User: The target is a RelE/ParE family toxin from a type II toxin-antitoxin system of Bacteroidota: MVEIRWLKEALDDMKDIHGYIARDSKSYARRQVVQLTDKVQILKTRILIGKIVEEVSREDIREIVHGHYRIIYRIVNDKRVDVLFVHHGARDIHRRLKDV

The starting antibody Fv, with heavy (HC) and light (LC) chains each numbered sequentially, is: VH: QVQLKESGPGLVAPSQSLSITCTVSGFSRTGYYDHWVRQPPGKGLEWLGVIDDDGNTKYNSALMSRLSINRDNSKSQVFLKLNSLQTDDTAIYYCARVEKDNYIGIDYWGQGTLVTVSA VL: DIQMTQSPASLSASVGETVTITCRASENIDLPLAWYQHKQGKSPQLLVYNMFFLEEGVPSRFSGSGSGTQFSLKINSLQPEDFGSYYCQHYENGIFTFGGGTKLEIK

Co-folded model of the target and the binder:
Amino acid sequence: MVEIRWLKEALDDMKDIHGYIARDSKSYARRQVVQLTDKVQILKTRILIGKIVEEVSREDIREIVHGHYRIIYRIVNDKRVDVLFVHHGARDIHRRLKDV
Amino acid sequence: QVQLKESGPGLVAPSQSLSITCTVSGFSRTGYYDHWVRQPPGKGLEWLGVIDDDGNTKYNSALMSRLSINRDNSKSQVFLKLNSLQTDDTAIYYCARVEKDNYIGIDYWGQGTLVTVSA
Amino acid sequence: DIQMTQSPASLSASVGETVTITCRASENIDLPLAWYQHKQGKSPQLLVYNMFFLEEGVPSRFSGSGSGTQFSLKINSLQPEDFGSYYCQHYENGIFTFGGGTKLEIK
Repeated sequence: MVEIRWLKEALDDMKDIHGYIARDSKSYARRQVVQLTDKVQILKTRILIGKIVEEVSREDIREIVHGHYRIIYRIVNDKRVDVLFVHHGARDIHRRLKDV
Repeated sequence: QVQLKESGPGLVAPSQSLSITCTVSGFSRTGYYDHWVRQPPGKGLEWLGVIDDDGNTKYNSALMSRLSINRDNSKSQVFLKLNSLQTDDTAIYYCARVEKDNYIGIDYWGQGTLVTVSA
Repeated sequence: DIQMTQSPASLSASVGETVTITCRASENIDLPLAWYQHKQGKSPQLLVYNMFFLEEGVPSRFSGSGSGTQFSLKINSLQPEDFGSYYCQHYENGIFTFGGGTKLEIK
């Protein structure tokens, strides 16, 4: 089974998503972060399921979409993926991708 | 509001069977799984098994030969049966709920019911 | 099967201190890790889900962290009501695995 590692920036993104939504609904905030986490679980068995992130066009940088969010991950090797960002699709991502 | 309440026999002799009923209220039976957990005296929590909203079960591998879980959605009840009791089956038994396809863990627990296995 | 090993098995600390409880998985796991508080005579209560999110009503002095096989629950500025037992729990494919527990005693 593939190891999934959530990098610090991705964890911070998840906390920001929760905090933003929780201003209006703590219950919905909880559900959103759980659903994002659940989407990532598929990478345990199917690391190529995400499409290549067009902005960088690298085979090892892929995304899964959930609602308005892009979950950006890197395939480190056949036994490990790193979740790099959880990015809101309406926001410009190019700055975040410069150093991947 | 969400409630879960266990009802069990209290005292049971070794080699007999234990039957515990969990009565639930305050939530839809579709979309929720029912779990059973126990805690022997002076020991930690031990997961026993789960029944999903379609009636499929998974059990703790150490207990699966003696254990069955069933549910009756029309009565809002979940049942635990443990056969061939031994004294080390003495524990507080909890029923618990988990939302389907959700990784948050157990959000609601019953009060627990003490079952003592003794001659 | 994944096994969860907690340490320490028991811990004594004073009110106002900060403590850390550790849980180790037998193989790499991800965010589906929860922490529970269990006080004698009460049902267990969820504190942390998905490794680091606080359940509703849980004080901010609690925090979860970790990655790979190593996970921690930190309690800042201990209060008298924090006395009790703490359990980590991993879940995968409908199967729950609890750690052995940590008993926190207030000096």

Model: All structures and binding outcomes here come from computation, not measurement.

User: LC E56, in CDR-L2, lies against the target's K26 and forms a salt bridge with it. What happens to binding in the E56D variant?

Model: It likely stays put. The shorter aspartate still touches K26 but loses the salt bridge, so that ion pair seems to add little. The parent sequence keeps E56.

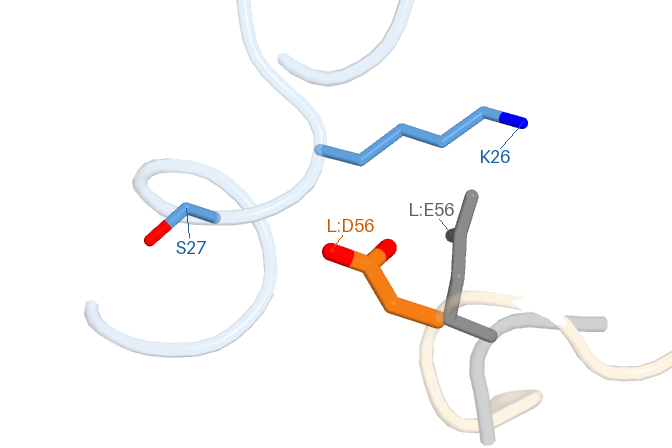
LC E56D near target K26 and S27, with the old side chain gray, the new one orange and target residues blue. The close-ups each come from a single predicted structure, whose polar contacts are dashed; some don't hold up in repeat predictions, and the text doesn't count them.

User: LC Y49, a framework residue, rests against the target's R30 and V34. True or false: the Y49S variant is predicted to bind less tightly than the parent sequence.

Model: True, it is predicted to bind less tightly, and no reliable complex emerges. Serine probably cannot fill the space the ring occupies against valine and the arginine's hydrocarbon stem. Y49 stays.

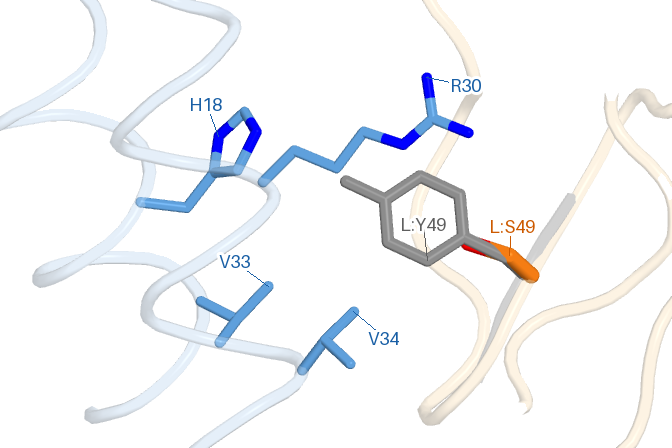
LC Y49S overlaid on the parent's pose, with target H18, R30, V33 and V34.

User: LC F53, in CDR-L2, contacts the target's M14, K15, H18 and V33. Does F53V cost us anything in binding?

Model: No cost is predicted; binding holds. Valine reaches only H18, so the ring's wider coverage appears dispensable, though the contacts don't explain why. With no gain, F53 remains.

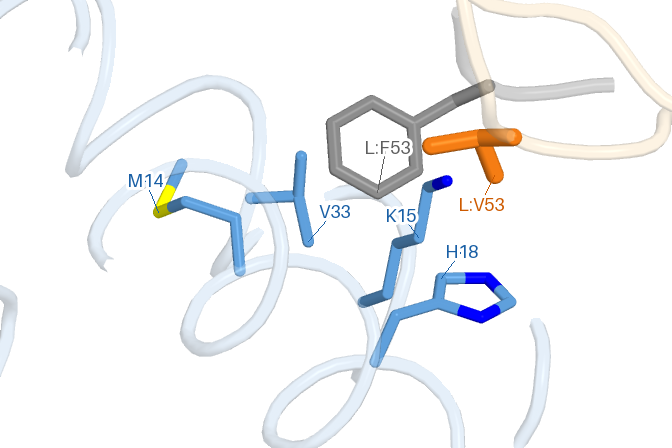
LC F53V beside target M14, K15, H18 and V33.

User: LC L31, in CDR-L1, sits against the target's W6 and T37. Which better describes the L31T variant: a stronger binder than the parent sequence, or a weaker one?

Model: Neither; it is modelled to bind equivalently. Threonine only grazes W6, T37 and Q41. LC N28 loses target E3 and LC F53 loses H18, while HC D107 gains a salt bridge to R30 and LC S67 a hydrogen bond to E3. These shifts may offset one another. L31 is kept.

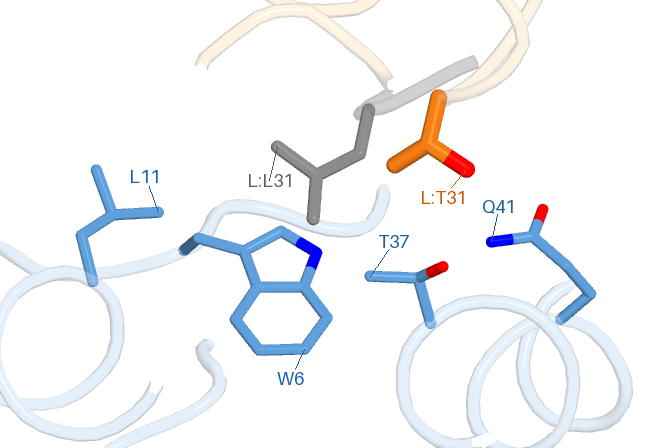
LC L31T with target W6, L11, T37 and Q41.

User: Next, HC I104Y comes with LC D30S and L31W. I104, in CDR-H3, touches the target's R30. D30 hydrogen-bonds to Q41 and pairs with K44, and L31 meets W6 and T37. Is binding preserved, improved, or reduced?

Model: Preserved, by prediction. Y104 lies against V34, S30 merely brushes Q41 and K44, and W31 keeps both leucine contacts while hydrogen-bonding to T37. Position 31 appears to have room for a large ring, though gains could be masking losses. None of these is carried forward.

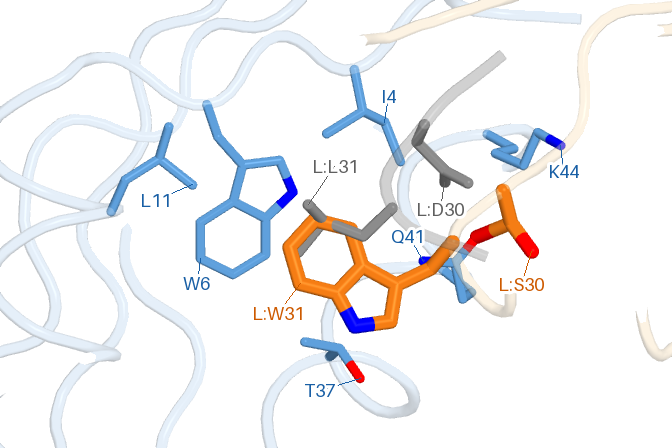
LC L31W and D30S with target I4, W6, L11, T37, Q41 and K44.

User: Should I expect LC L31D, replacing that same leucine against target W6 and T37, to boost binding?

Model: No, expect a decline, with no dependable pose. Since threonine and tryptophan are accommodated, charge is the likelier problem than size: a carboxylate beside W6 would shed water without a positive partner to compensate. The leucine stays.

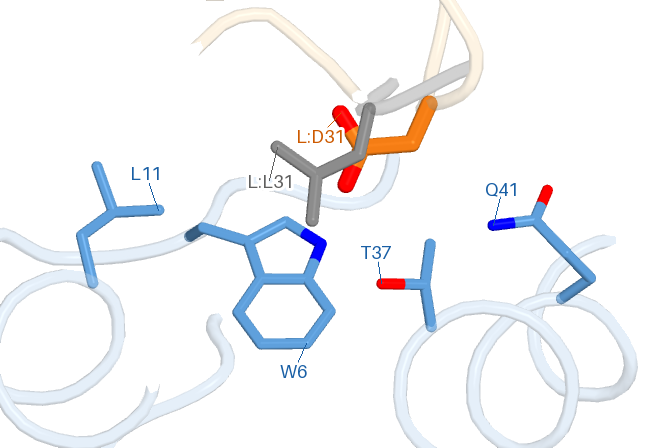
LC L31D overlaid on the parent's pose, with target W6, L11, T37 and Q41.

User: HC I104 leans on the target's R30. What happens to binding with I104V alone?

Model: It likely stays where it is. Valine touches both R30 and V34, so a slightly smaller branched hydrophobe seems to do the same job. The parent sequence is unchanged.

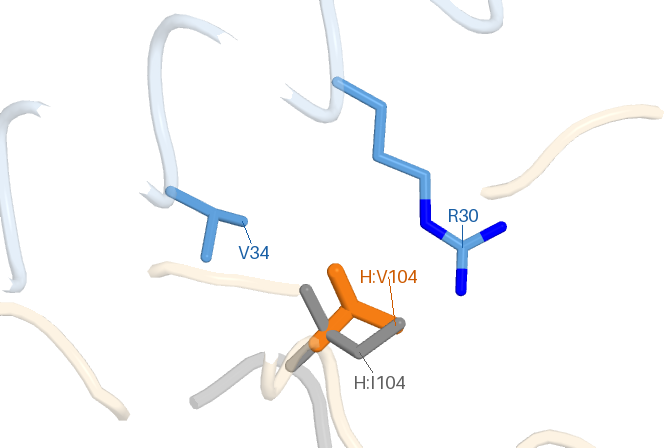
HC I104V beside target R30 and V34.

User: Consider LC D30L, Y49T and E55L together. D30 engages the target's Q41 and K44, Y49 covers R30 and V34, and E55, in CDR-L2, forms a salt bridge with R30. True or false: this variant is predicted to bind less tightly than the parent sequence.

Model: True; predicted binding is weaker, and the complex has no trustworthy arrangement. Two acids and a ring disappear at once, so no single substitution can be blamed, although losing Y49 fits the serine result. All three are dropped.

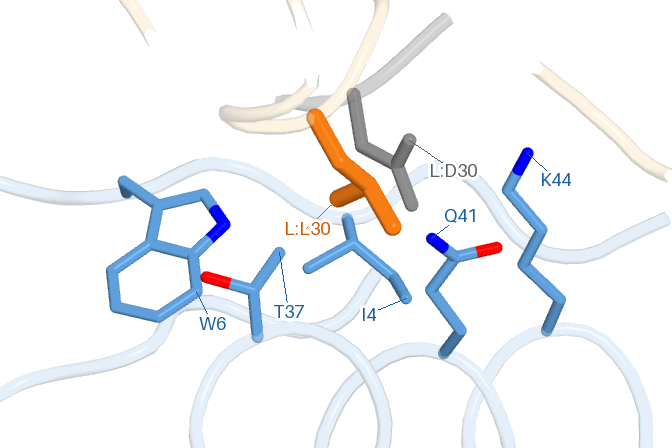
LC D30L with target I4, W6, T37, Q41 and K44.

User: LC N28, in CDR-L1, touches the target's E3. Does N28Q cost us any binding?

Model: No, binding is expected to hold. Glutamine offers the same amide on a longer arm and still meets E3, suggesting that exact length matters little here. N28 is retained.

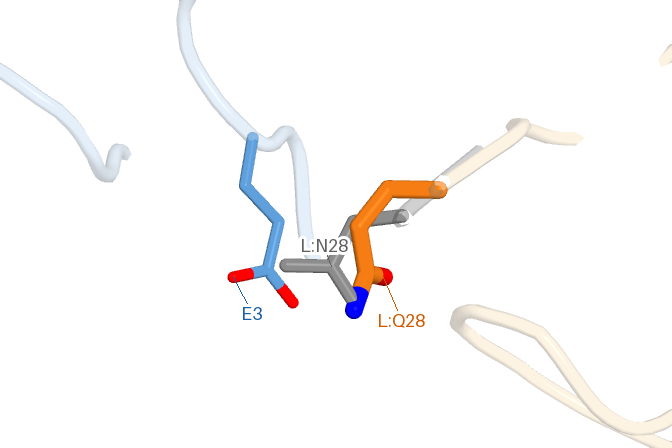
LC N28Q beside target E3.

User: HC N102, in CDR-H3, only skims the target's V34. Is the N102D variant a stronger binder than the parent sequence, or a weaker one?

Model: A stronger binder, according to the predictions. D102 forms a salt bridge with R30, and LC P32 comes into contact with T37. Aspartate keeps nearly the same shape while adding a negative charge beside an arginine, which probably explains the gain. This becomes the parent sequence.

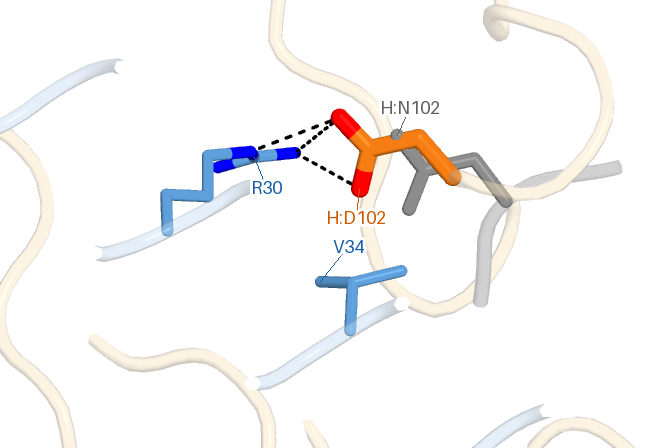
HC N102D with target R30 and V34.

User: Now take HC I104Y with LC Y49I and E92Q. In this parent, I104 touches the target's V34, Y49 contacts R30 and hydrogen-bonds to H18, and E92, in CDR-L3, pairs with K44. Is binding preserved, improved, or reduced?

Model: Reduced, as modelled. Y104 contacts V34 and T37 and hydrogen-bonds to D38. However, I49 keeps only R30, and neutral Q92 hardly reaches K44. The lost light-chain interactions may outweigh the new ones, but their effects cannot be separated. The set is discarded.

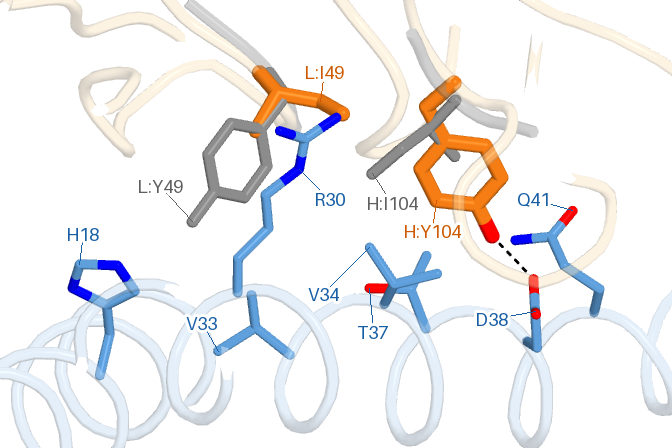
HC I104Y and LC Y49I with target H18, R30, V33, V34, T37, D38 and Q41.

User: LC N50, in CDR-L2, hydrogen-bonds to the target's T37. Should I expect N50D to boost binding?

Model: No, expect a steep decline, with no convincing bound pose. The substitution matches the one at HC 102, but the surroundings differ. Here it probably buries a charge near target M14 and V33, and it removes the amide's ability to donate a hydrogen bond. N50 stays.

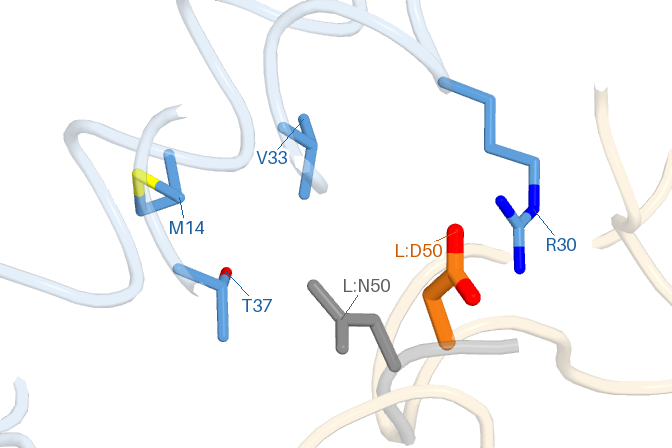
LC N50D with target M14, R30, V33 and T37.

User: HC Y103, in CDR-H3, lies against the target's D38 and hydrogen-bonds to it. What happens to binding in the Y103T variant?

Model: It likely goes up by a large margin. Threonine keeps the hydrogen bond with much less bulk, which may let the light chain settle differently. LC D30 now touches W6, L31 reaches M14, and N50 hydrogen-bonds to the backbone of V33. Meanwhile, D30 gives up its bonds to Q41 and K44, and F53 loses M14. This is the new parent sequence.

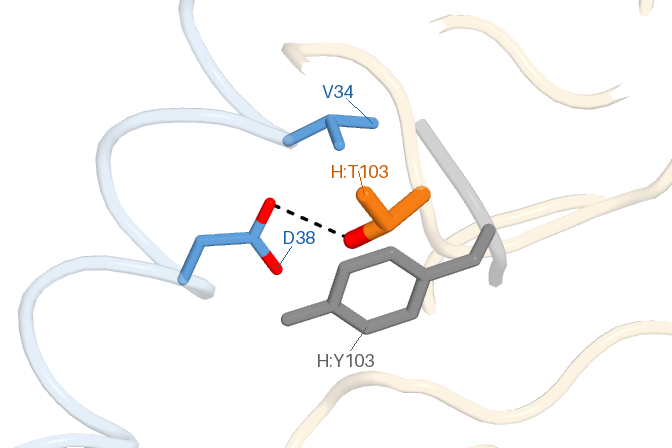
HC Y103T beside target V34 and D38.

User: Next come HC D102L, LC L31M and LC E55H. D102 and E55 both form salt bridges with the target's R30, while L31 contacts W6, L11 and M14. True or false: this variant is predicted to bind less tightly than the parent sequence.

Model: True, the prediction is for looser binding. L102 rests against R31 and V34, M31 touches W6 and T37, and H55 makes no lasting contact. LC D30 regains Q41 and K44, but the hydrogen bonds from HC T103 to D38 and LC N50 to V33 vanish. Stripping both acids from R30 is a plausible cause, though not an isolated one. The parent stands.

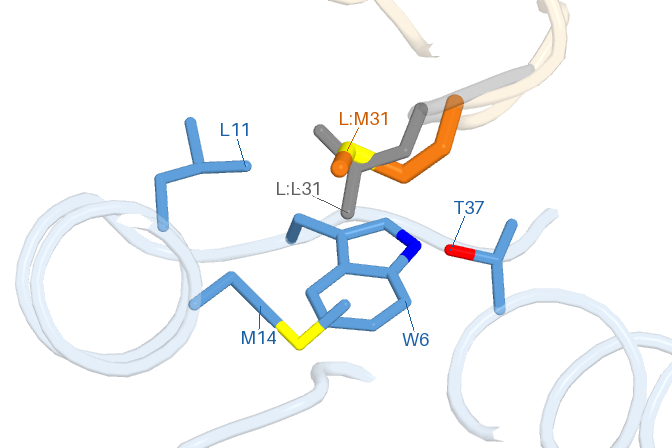
LC L31M with target W6, L11, M14 and T37.

User: LC F52, in CDR-L2, lies across the target's L11 and K15. Does F52M cost us anything in binding?

Model: Yes, a loss is predicted. Methionine keeps both contacts, and the gains include LC M51 touching L11 and F53 touching M14. Yet HC T103 loses its bond to D38, and LC L31 loses M14. The cost may come from this wider shift, since the local contacts don't explain it. The parent keeps F52.

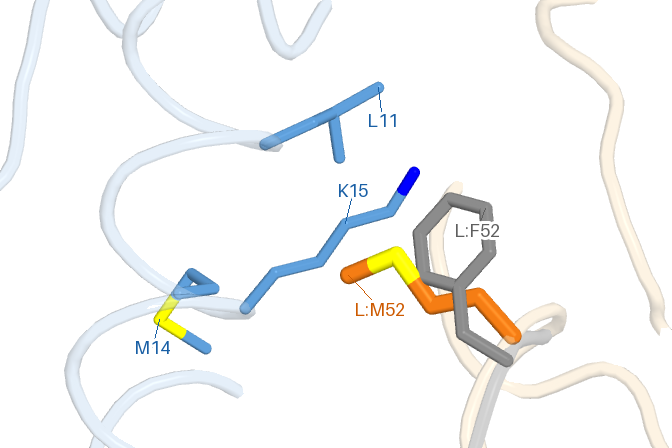
LC F52M beside target L11, M14 and K15.

User: Suppose LC F52M comes with HC I104Y and LC D30G. In the parent, F52 contacts the target's L11 and K15, I104 touches V34, and D30 touches W6. Is this a stronger binder or a weaker one?

Model: A stronger one, as computed. Y104 spans R30 and V34, G30 just brushes Q41, and M52 keeps L11 and K15. LC P32, Y49 and M51 gain contacts with Q41, V34 and L11, respectively. LC L31 loses M14, N50 its bond to V33, and E55 its salt bridge with R30.

Broader nonpolar contact may outweigh those losses. Since F52M alone is unfavorable and I104Y appears in variants that bring no gain, credit belongs to the combination. All three enter the parent sequence.

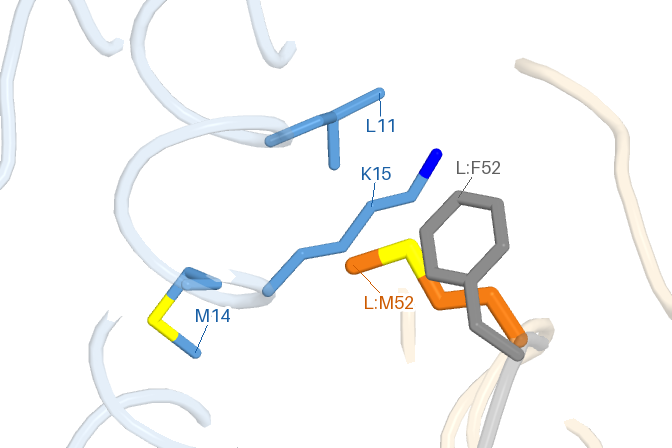
LC F52M in the combined variant, with target L11, M14 and K15.

User: LC E56 now touches the target's K26 without a salt bridge. Is binding preserved, improved, or reduced following E56R?

Model: It is predicted to be preserved. Arginine makes no persistent target contact and may simply point into solvent. As with aspartate, this position seems to contribute little. E56 stays.

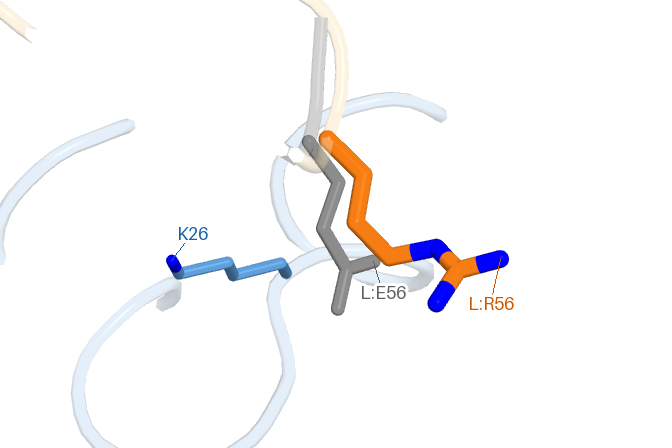
LC E56R near target K26.

User: LC P32, in CDR-L1, sits against the target's T37 and Q41. Should I expect P32G to boost binding?

Model: No, expect no change. Glycine has no stable contact, HC Y104 loses V34, and LC E92 loses its salt bridge with K44. In possible compensation, HC E99 pairs with R30 and HC D102 hydrogen-bonds to Q35. P32 is kept.

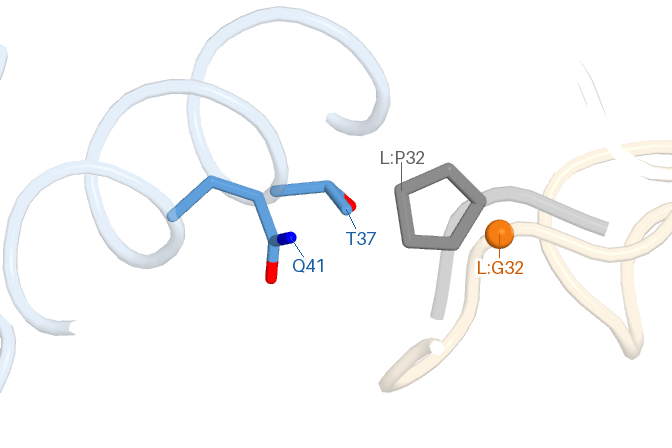
LC P32G beside target T37 and Q41.

User: Which design is best overall?

Model: It carries HC N102D, Y103T and I104Y with LC D30G and F52M. It has a confidently modelled interface and is predicted to bind far better than the start: VH: QVQLKESGPGLVAPSQSLSITCTVSGFSRTGYYDHWVRQPPGKGLEWLGVIDDDGNTKYNSALMSRLSINRDNSKSQVFLKLNSLQTDDTAIYYCARVEKDDTYGIDYWGQGTLVTVSA VL: DIQMTQSPASLSASVGETVTITCRASENIGLPLAWYQHKQGKSPQLLVYNMMFLEEGVPSRFSGSGSGTQFSLKINSLQPEDFGSYYCQHYENGIFTFGGGTKLEIK

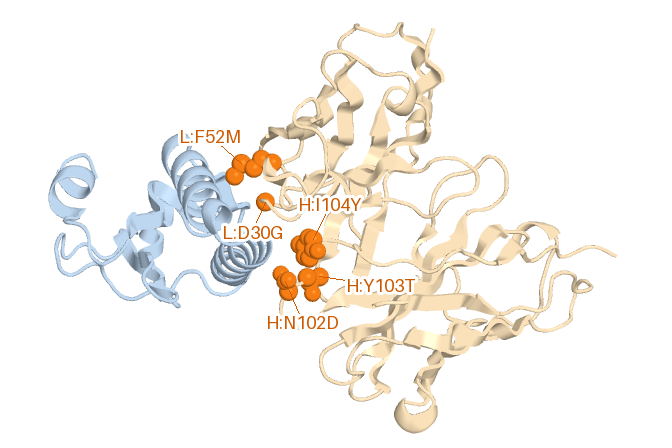
The final complex, with the target pale blue, the binder pale orange and side chains that differ from the start as orange spheres.

User: What does this target want from a binder?

Model: The predictions favor acids facing its exposed basic residues: HC D102 at R30, HC E99 at R31 and LC E92 at K44. Only D102 is supported by a single substitution. They also favor threonine over tyrosine at HC 103, perhaps for its smaller size, since its bond to D38 is not evident in the final complex.

Across the target's helical face, they favor tyrosine at LC 49 against H18, R30 and V34, a neutral amide at LC 50 against T37, and an uncharged residue at LC 31 against W6. HC Y104, LC G30 and LC M52 are favored as a set, with M52 joining LC M51 over L11. LC 28, 32, 53 and 56 tolerate the substitutions tried.

The predictions argue against aspartate at LC 31 or 50, against shrinking LC Y49 and, less firmly, against leaving R30 without an acidic partner.